Substitutions in a nanobody against UPF0102 protein DRP50_02885

The target is the bacterial UPF0102 protein DRP50_02885: MERNTSSKGKKAEDIAVRYLKSKGYKILDRNYRRRFGEIDVIAVRKKILVFIEVKYRKDTKWGYPFEAVDSDKIRKMELTANAYISNHTLRVKGYRFDVISIIGDESITHMRDVYR

The starting binder is a nanobody, numbered sequentially along its chain: QVQLVESGGGLVQAGGSLRLSCAASGSTVSNLIVGWYRQAPGKQRELVAVIVRSRFTYYADSVEGRSTISSDNAKNTVYLQLSSLKPEDTAVYYCNAELLGAPSLSDEDDYWGQGTQVTVSS

This is the structural model for those sequences.
């Protein structure tokens, strides 16, 4: 918890949240944590529930694709998302996982529907 | 407030099976996220399996395909069935519970049992 509040990490998350709001997302929760996983931002738009990982990068080497699919990481993220859904009454058509990358506090890349 | 009591550990030969039990009190298991963790001598505690709301499950790669986590709501108990046991499975196994209705986990917001020893001989 405290380690996730470094000034750069919190700044990146705040930038991501402002970006999401500007694109019509409603923010439902931030830093949703369980023993086995954490989701940085949870939002909804067009009746789709979106679980978002926010990444901060200092340089321009962010163009690499996602790492090869790690089935363990995906299963843990699914478990964490299902824990959230199980404790909330939500009128949504489905859910997805997104990544938002922030580079130098200026460049934002929003990768939608990752880990499918 | 939530209390967990593990049982079912013991000595077993490689290739054998055990069923570990985690009896909960203070909350129903359907309101808990229940996980099994293990710690071998000299190693860090590691996640083995999780069940959420008696439905959604997770298994670590090391036990995938040879373990089953389940719940019995009437007995308020979560089980971890281990089969095809290997000497590498030797560890103290701990039951953990998180309240499903709590907001984000903070330090000290979960509950641990006392642990049960599993020893797999070759």
């Amino acid at each position: 918890m405290e380690r996730n509040t470094s000034s750069k990490g919190k700044k990146a998350e705040d930038i991501a949240v402002r970006y999401l709001k500007s694109k019509g997302y409603k923010i439902l929760d931030r830093n949703y944590r369980r023993r086995f996983g954490e989701i940085d931002v949870i939002a909804v738009r067009k009746k789709i529930l979106v679980f978002i990982e926010v990444k901060y990068r200092k340089d321009t080497k962010w163009g690499y694709p996602f790492e090869a699919v790690d089935s363990d990481k995906i299963r843990k993220m699914e478990l964490t998302a299902n824990a959230y859904i199980s404790n909330h009454t939500l009128r949504v058509k489905g859910y997805r996982f997104d990544v938002i990358s922030i580079i130098g506090d200026e460049s934002i890349t929003h990768m939608r529907d990752v880990y499918r | 407030q939530v209390q967990l009591v593990e049982s079912g550990g013991g000595l077993v030969q490689a290739g054998g099976s055990l069923r570990l039990s985690c009896a909960a009190s203070g909350s129903t298991v359907s309101n808990l996220i229940v996980g099994w963790y293990r710690q071998a001598p000299g190693k860090q505690r590691e996640l083995v399996a999780v069940i959420v709301r008696s439905r959604f499950t997770y298994y670590a790669d090391s036990v995938e395909g040879r373990s089953t986590i389940s719940s019995d709501n009437a007995k308020n108990t979560v089980y971890l069935q281990l089969s095809s046991l290997k000497p590498e499975d030797t560890a103290v196994y701990y039951c953990n519970a998180e309240l499903l209705g709590a907001p984000s986990l903070s330090d000290e917001d979960d509950y641990w049992g006392q642990g049960t020893q599993v020893t797999v001989s070759s």

All structures and binding outcomes here are computer predictions, not measurements.

The first variant combines I33V in CDR1 with G101P in CDR3. The predicted effect on binding is strongly negative. In the starting design, binder I33 rests against target R34 and F36, while binder G101 only grazes target N87. The variant has no reliable placement on the target. Valine may leave a gap, or proline may distort the loop, but the pair cannot tell us which. The starting design remains the running best.

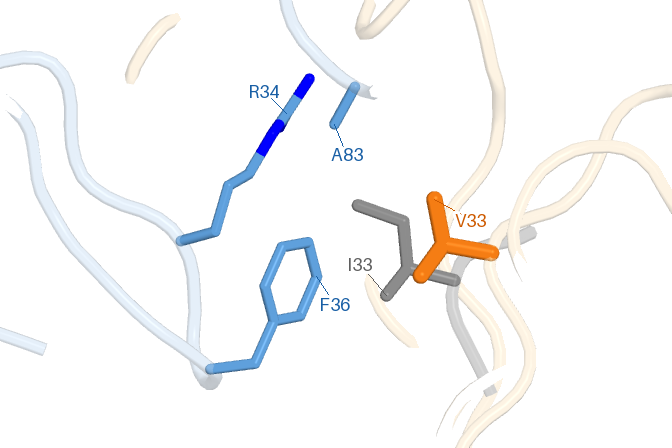
I33V near target R34, F36 and A83, with the old side chain gray, the new one orange and target residues blue. Only one of the repeated predictions is pictured each time, with dashes for its possible hydrogen bonds; the text counts only contacts that most of the models share.

The binder with Y58W in CDR2 and S104G in CDR3 should bind far less avidly than the running best. Binder Y58 hydrogen-bonds to target D72 and lies against target R75, K76 and L79. Binder S104 hydrogen-bonds to the backbone of target N31. Each substitution removes a hydroxyl, a plausible cost, although the new complex is too uncertain to inspect.

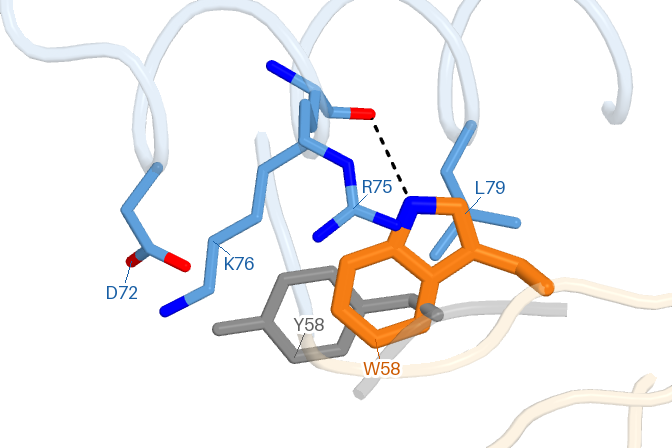
Y58W beside target D72, R75, K76 and L79.

The prediction for E98Q with L99E, both in CDR3, is a large setback. Binder E98 forms a salt bridge with target R34 and a hydrogen bond to the backbone of target R35, while binder L99 bonds to target R34 through its own backbone. No dependable binding mode emerges. Moving the negative charge one position along apparently does not replace the original pairing.

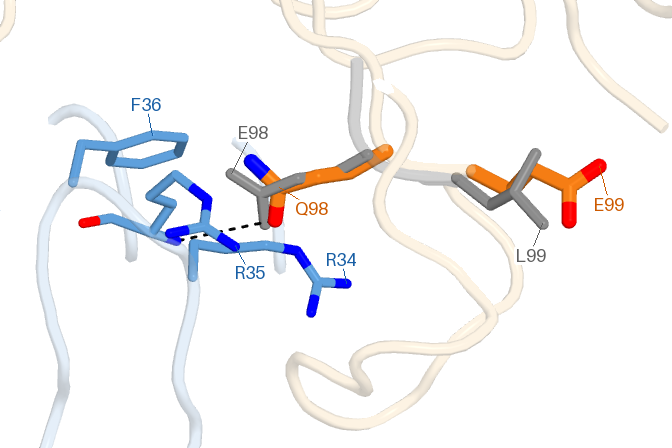
E98Q and L99E with target R34, R35 and F36.

The CDR3 substitutions L100H and L105S severely compromise predicted affinity. Binder L100 sits against the helical target residues A83 and N87, and binder L105 against target R33. The variant cannot be positioned with confidence. Both leucines give way to more polar residues, so lost nonpolar packing is a reasonable inference.

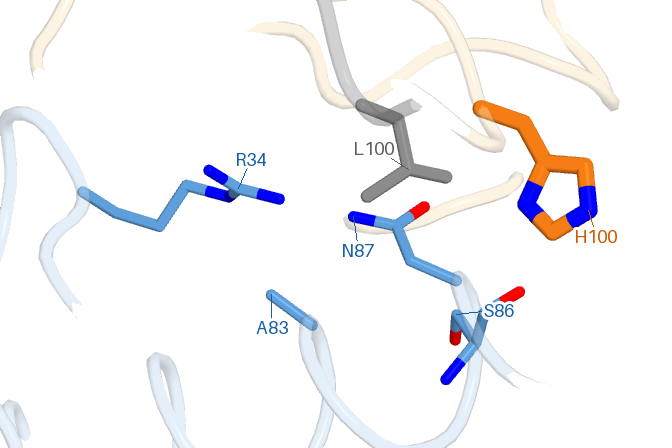
L100H near target R34, A83, S86 and N87.

With L99Y and S104D, the modelled affinity falls. Binder Y99 only brushes target R34, without the backbone hydrogen bond that leucine makes. Binder D104 has no lasting target contact, whereas serine reaches target N31, Y32 and R33. A charged aspartate side chain cannot donate a hydrogen bond as serine does, which may be part of the cost.

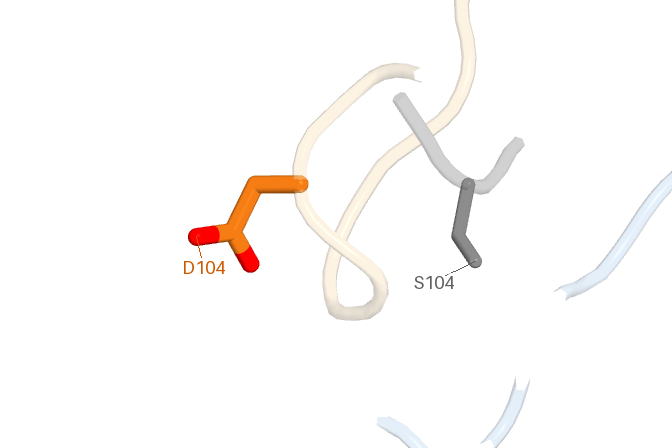
S104D, with the old binder laid onto the new pose and no target residue close enough to draw.

The computed effect of F56Y in CDR2 with D110G in CDR3 is about neutral. Either ring at binder position 56 leans on target N82. Binder G110 gives up the aspartate's salt bridge with target R35 and hardly reaches that residue. The bridge may be dispensable, or the tyrosine may offset its loss. This variant is not carried forward.

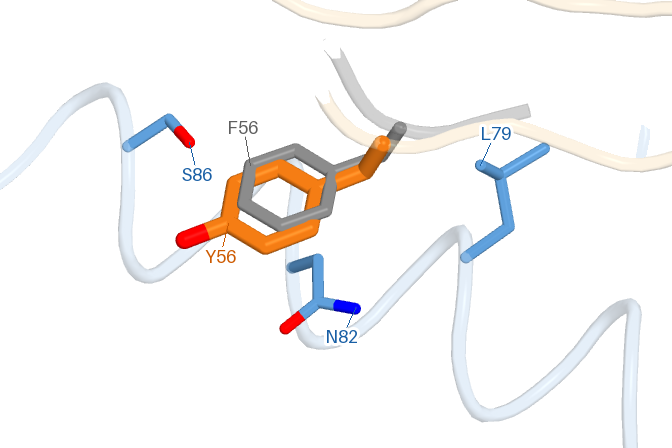
F56Y beside target L79, N82 and S86.

The binder with F56I and L105I is expected to bind about as avidly as the running best. Binder I56 still meets target N82, so a ring seems optional there. Binder I105 lies against target R34 and R35 and hydrogen-bonds through its backbone to target R33. Elsewhere, binder E64 gains a salt bridge with target R75, while binder V52 loses touch with target A83. These changes may balance out, and the starting design stays.

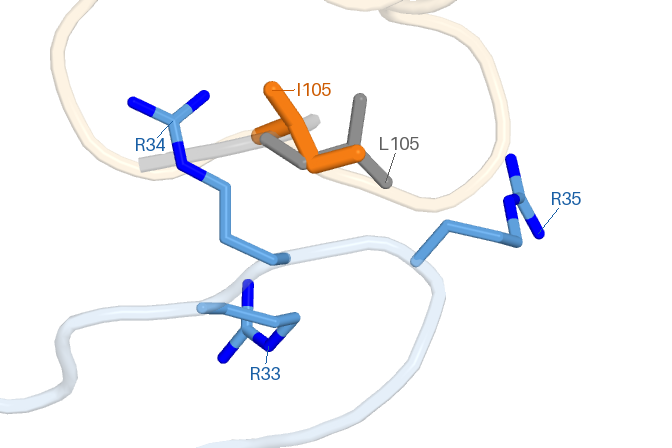
L105I with target R33, R34 and R35.

For I33Q with L100Q, the predicted result is a major setback. The original binder residues supply nonpolar surface, I33 to target R34 and F36, and L100 to target A83 and N87. Glutamine brings an amide that is costly to bury without hydrogen-bond partners. That may be why no trustworthy complex appears.

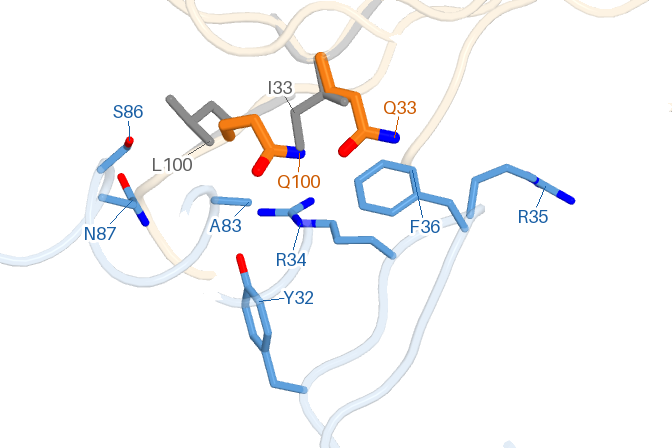
L100Q and I33Q laid onto the earlier design's pose, near target R34, F36, A83 and N87.

The F56Y and S104T substitutions boost predicted affinity. Binder Y56 keeps the contact with target N82. Binder T104 hydrogen-bonds to the target backbone at R33 as well as N31, and the backbone of binder L105 gains a hydrogen bond to target R33. Threonine retains the hydroxyl that glycine and aspartate lack, and its branching may steady the loop, although neither substitution is tested alone. Both are carried forward in the new running best.

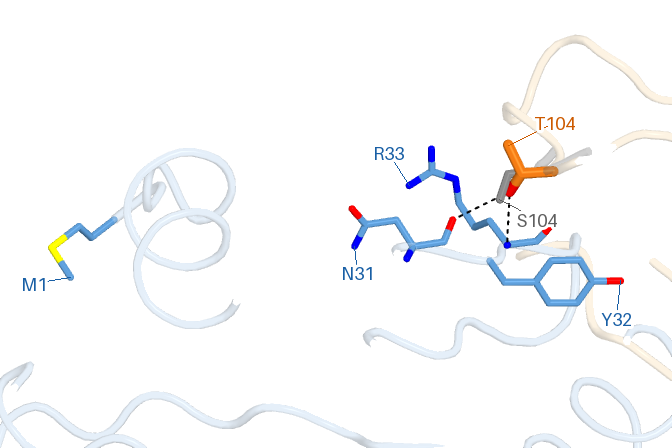
S104T near target N31, Y32 and R33.

With E98L and S106E in CDR3, the computed affinity falls steeply. Leucine cannot reproduce the salt bridge from binder E98 to target R34, or its hydrogen bond to the backbone of target R35. Binder S106 has no persistent target contact to lose. The variant's placement is unresolved, but an acid added elsewhere again seems a poor replacement for binder E98.

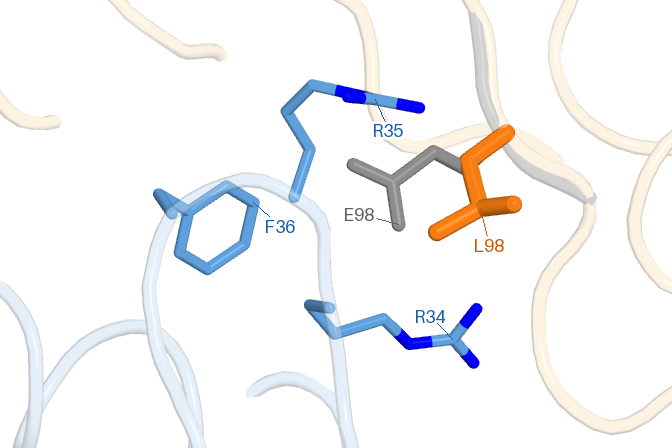
E98L laid onto the earlier design's pose, with target R34, R35 and F36.

The predicted effect of R53Y with Y58W, both in CDR2, is negative. Binder Y53 loses the arginine's hydrogen bond to the backbone of target S86. Binder W58 still covers target R75, K76 and L79, but hydrogen-bonds to the target backbone at R75 instead of to D72. Neighbours shift too: binder V52 and L100 lose target L79 and A83 respectively, while binder Y56 reaches target L79 and binder E64 pairs with target R75. The larger ring may disturb the fit along the helix. Neither substitution is kept.

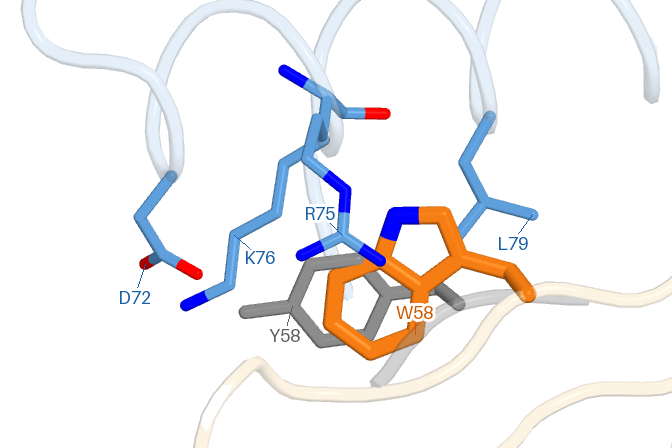
Y58W among target D72, R75, K76 and L79.

The binder with R53K and L105F is predicted to bind more avidly than the running best. Binder K53 preserves the hydrogen bond to the backbone of target S86 and also nestles against that residue. Binder F105 keeps the leucine's backbone bonding to target R33 and its packing against target R34 and R35, and now covers target R33 too. A flat ring can lie along arginine side chains, which may favor phenylalanine here. Both substitutions join the running best.

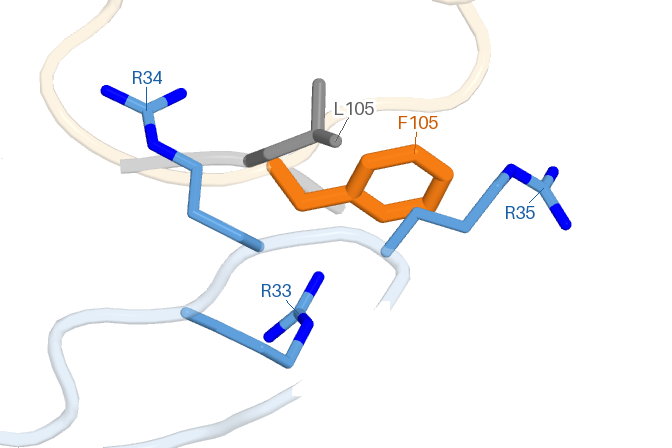
L105F beside target R33, R34 and R35.

The computed verdict on Y58F with L100M is a large setback. Binder F58 stays against target R75, K76 and L79 but, lacking the hydroxyl, loses target D72. Binder M100 engages target N87 and gives up the leucine's contacts with target R34, A83 and S86. Both substitutions look conservative, yet each removes specific interactions, and either could account for the drop.

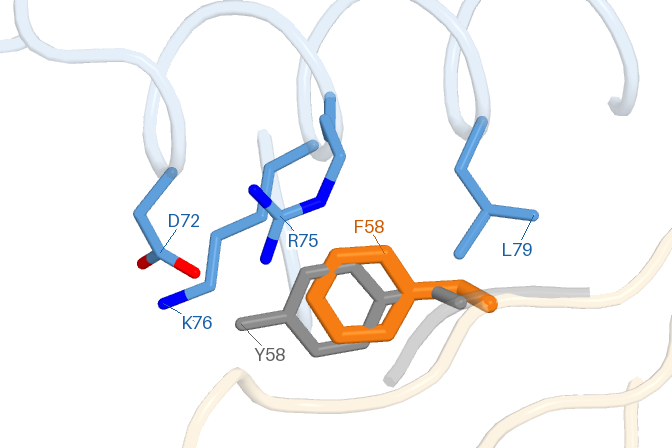
Y58F with target D72, R75, K76 and L79.

Y56R, together with N96D at the base of CDR3, sharply compromises modelled affinity. Binder Y56 rests on target N82, and binder N96 is only marginally in touch with target R35. The variant yields no credible arrangement, and these modest contacts do not explain so large a loss.

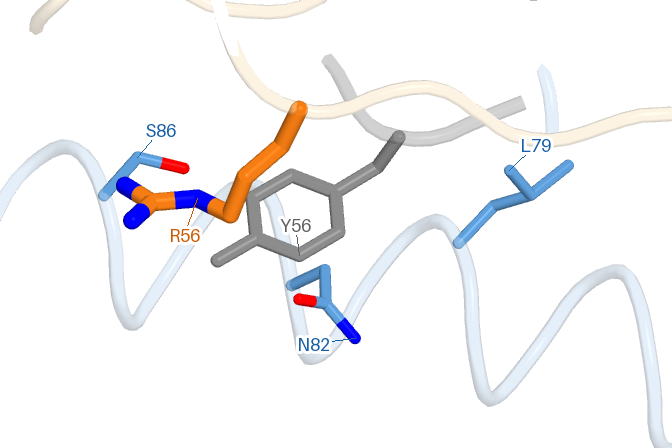
Y56R near target L79, N82 and S86.

With E98Q and L100Y, the expected affinity falls a long way. Glutamine has nearly the shape of binder E98 but lacks the charge that pairs with target R34. Tyrosine may be too bulky for the place binder L100 occupies against target A83, S86 and N87. Both readings are inferences, since the variant's position on the target is uncertain.

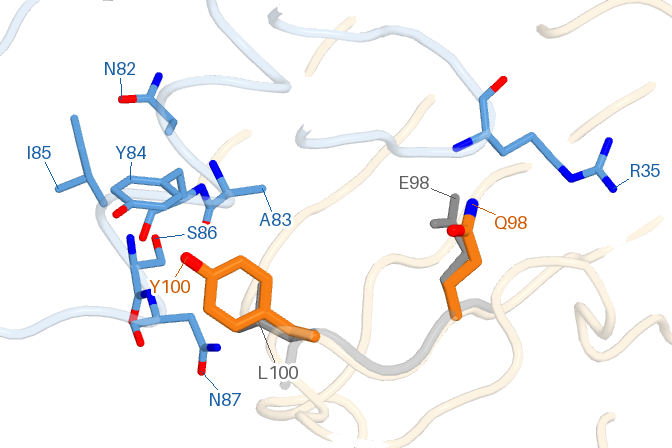
L100Y and E98Q laid onto the earlier design's pose, near target R35, A83, S86 and N87.

The predicted effect of V52I in CDR2 with G101S in CDR3 is positive. Binder I52 touches target L79 and A83, as valine does, and binder S101 skims target N87, as glycine does. Binder K53 even loses its hydrogen bond to the backbone of target S86. The contacts therefore do not explain the gain, though isoleucine may fill the nonpolar patch more fully. This variant becomes the running best.

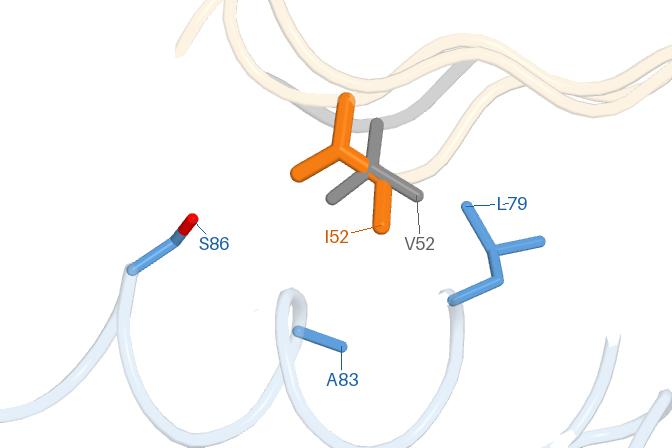
V52I beside target L79, A83 and S86.

The binder with S101N and F105R is expected to bind less avidly than the running best. Binder N101 remains at the fringe of the interface. Binder R105 scarcely meets target R33, losing the phenylalanine's backbone bond there and its packing along target R33, R34 and R35. Binder T104 also loses its bond to the backbone of target R33. Repulsion from the target's arginines is a likely contributor.

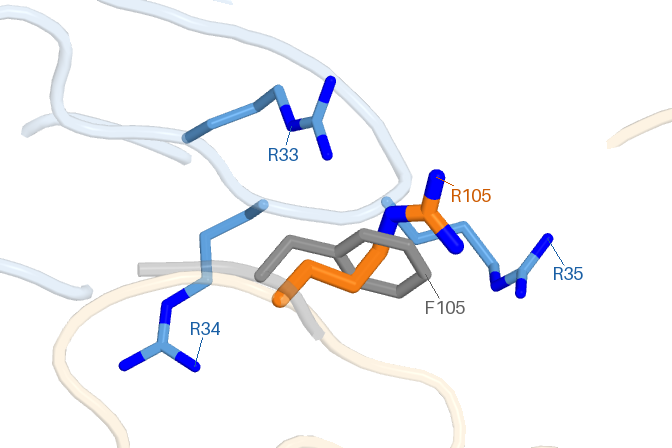
F105R with target R33, R34 and R35.

In summary, E98L with F105N is a large predicted setback. Binder L98 touches target R34 but makes no salt bridge and no bond to target R35. Binder N105 retains only packing against target R33. Binder T104 picks up target Y32, but binder I33 and L99 lose their interactions with target R34, and binder L100 loses target A83. The damage appears to spread beyond the substituted positions, and the running best is unchanged.

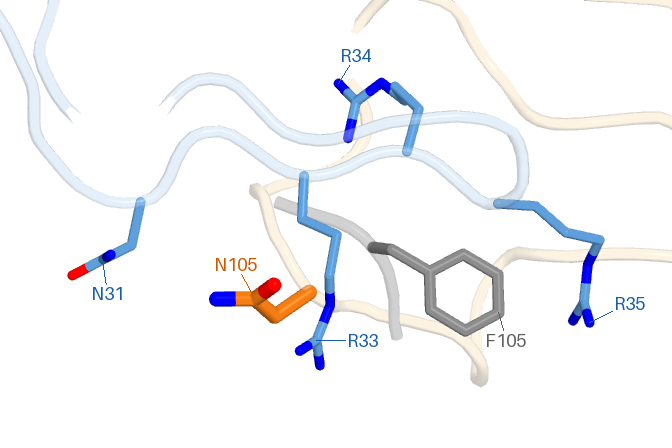
F105N near target N31, R33, R34 and R35.

The best design overall carries V52I, R53K, F56Y, G101S, S104T and L105F. It is predicted to bind far better than the starting design, and its interface is modelled with confidence.

Its sequence is: QVQLVESGGGLVQAGGSLRLSCAASGSTVSNLIVGWYRQAPGKQRELVAVIIKSRYTYYADSVEGRSTISSDNAKNTVYLQLSSLKPEDTAVYYCNAELLSAPTFSDEDDYWGQGTQVTVSS

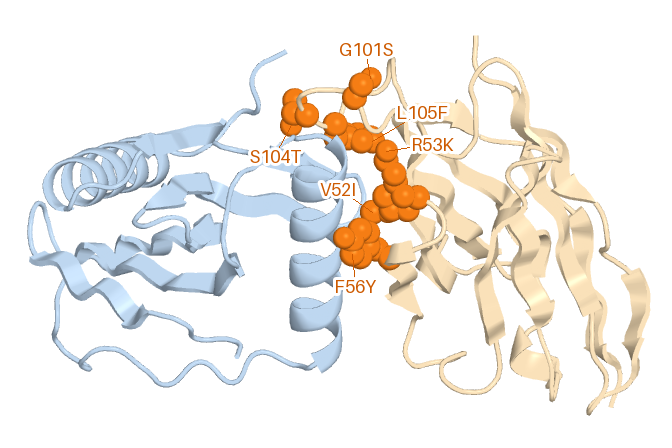
The whole final complex, with the target pale blue, the binder pale orange and the side chains that differ from the start as orange spheres.

The predictions favor a binder that engages both the target's arginine-rich stretch from R33 to F36 and its helical face from D72 to N87. Because substitutions come in pairs, preferences at single positions are inferred.

Along the arginine-rich stretch, they favor glutamate at binder position 98 to pair with target R34, a small hydroxyl-bearing residue such as threonine at 104 to bond to the target backbone, and a hydrophobic residue such as phenylalanine at 105. Binder I33, Y37 and W112 add packing, while the salt bridge from binder D110 seems less important.

Along the helical face, they favor tyrosine at binder position 58, with its hydroxyl reaching target D72, leucine at 100 against target A83 and N87, and a branched nonpolar residue such as isoleucine at 52 against target L79 and A83. There is more latitude at binder position 56 (tyrosine, phenylalanine or isoleucine), 53 (lysine or arginine) and 101 (serine or glycine).

The predictions argue against neutralizing binder E98, replacing binder I33, Y58 or L100 even with similar residues, removing the hydroxyl at binder position 104, or putting a polar or positively charged side chain at 105, next to the target's arginines.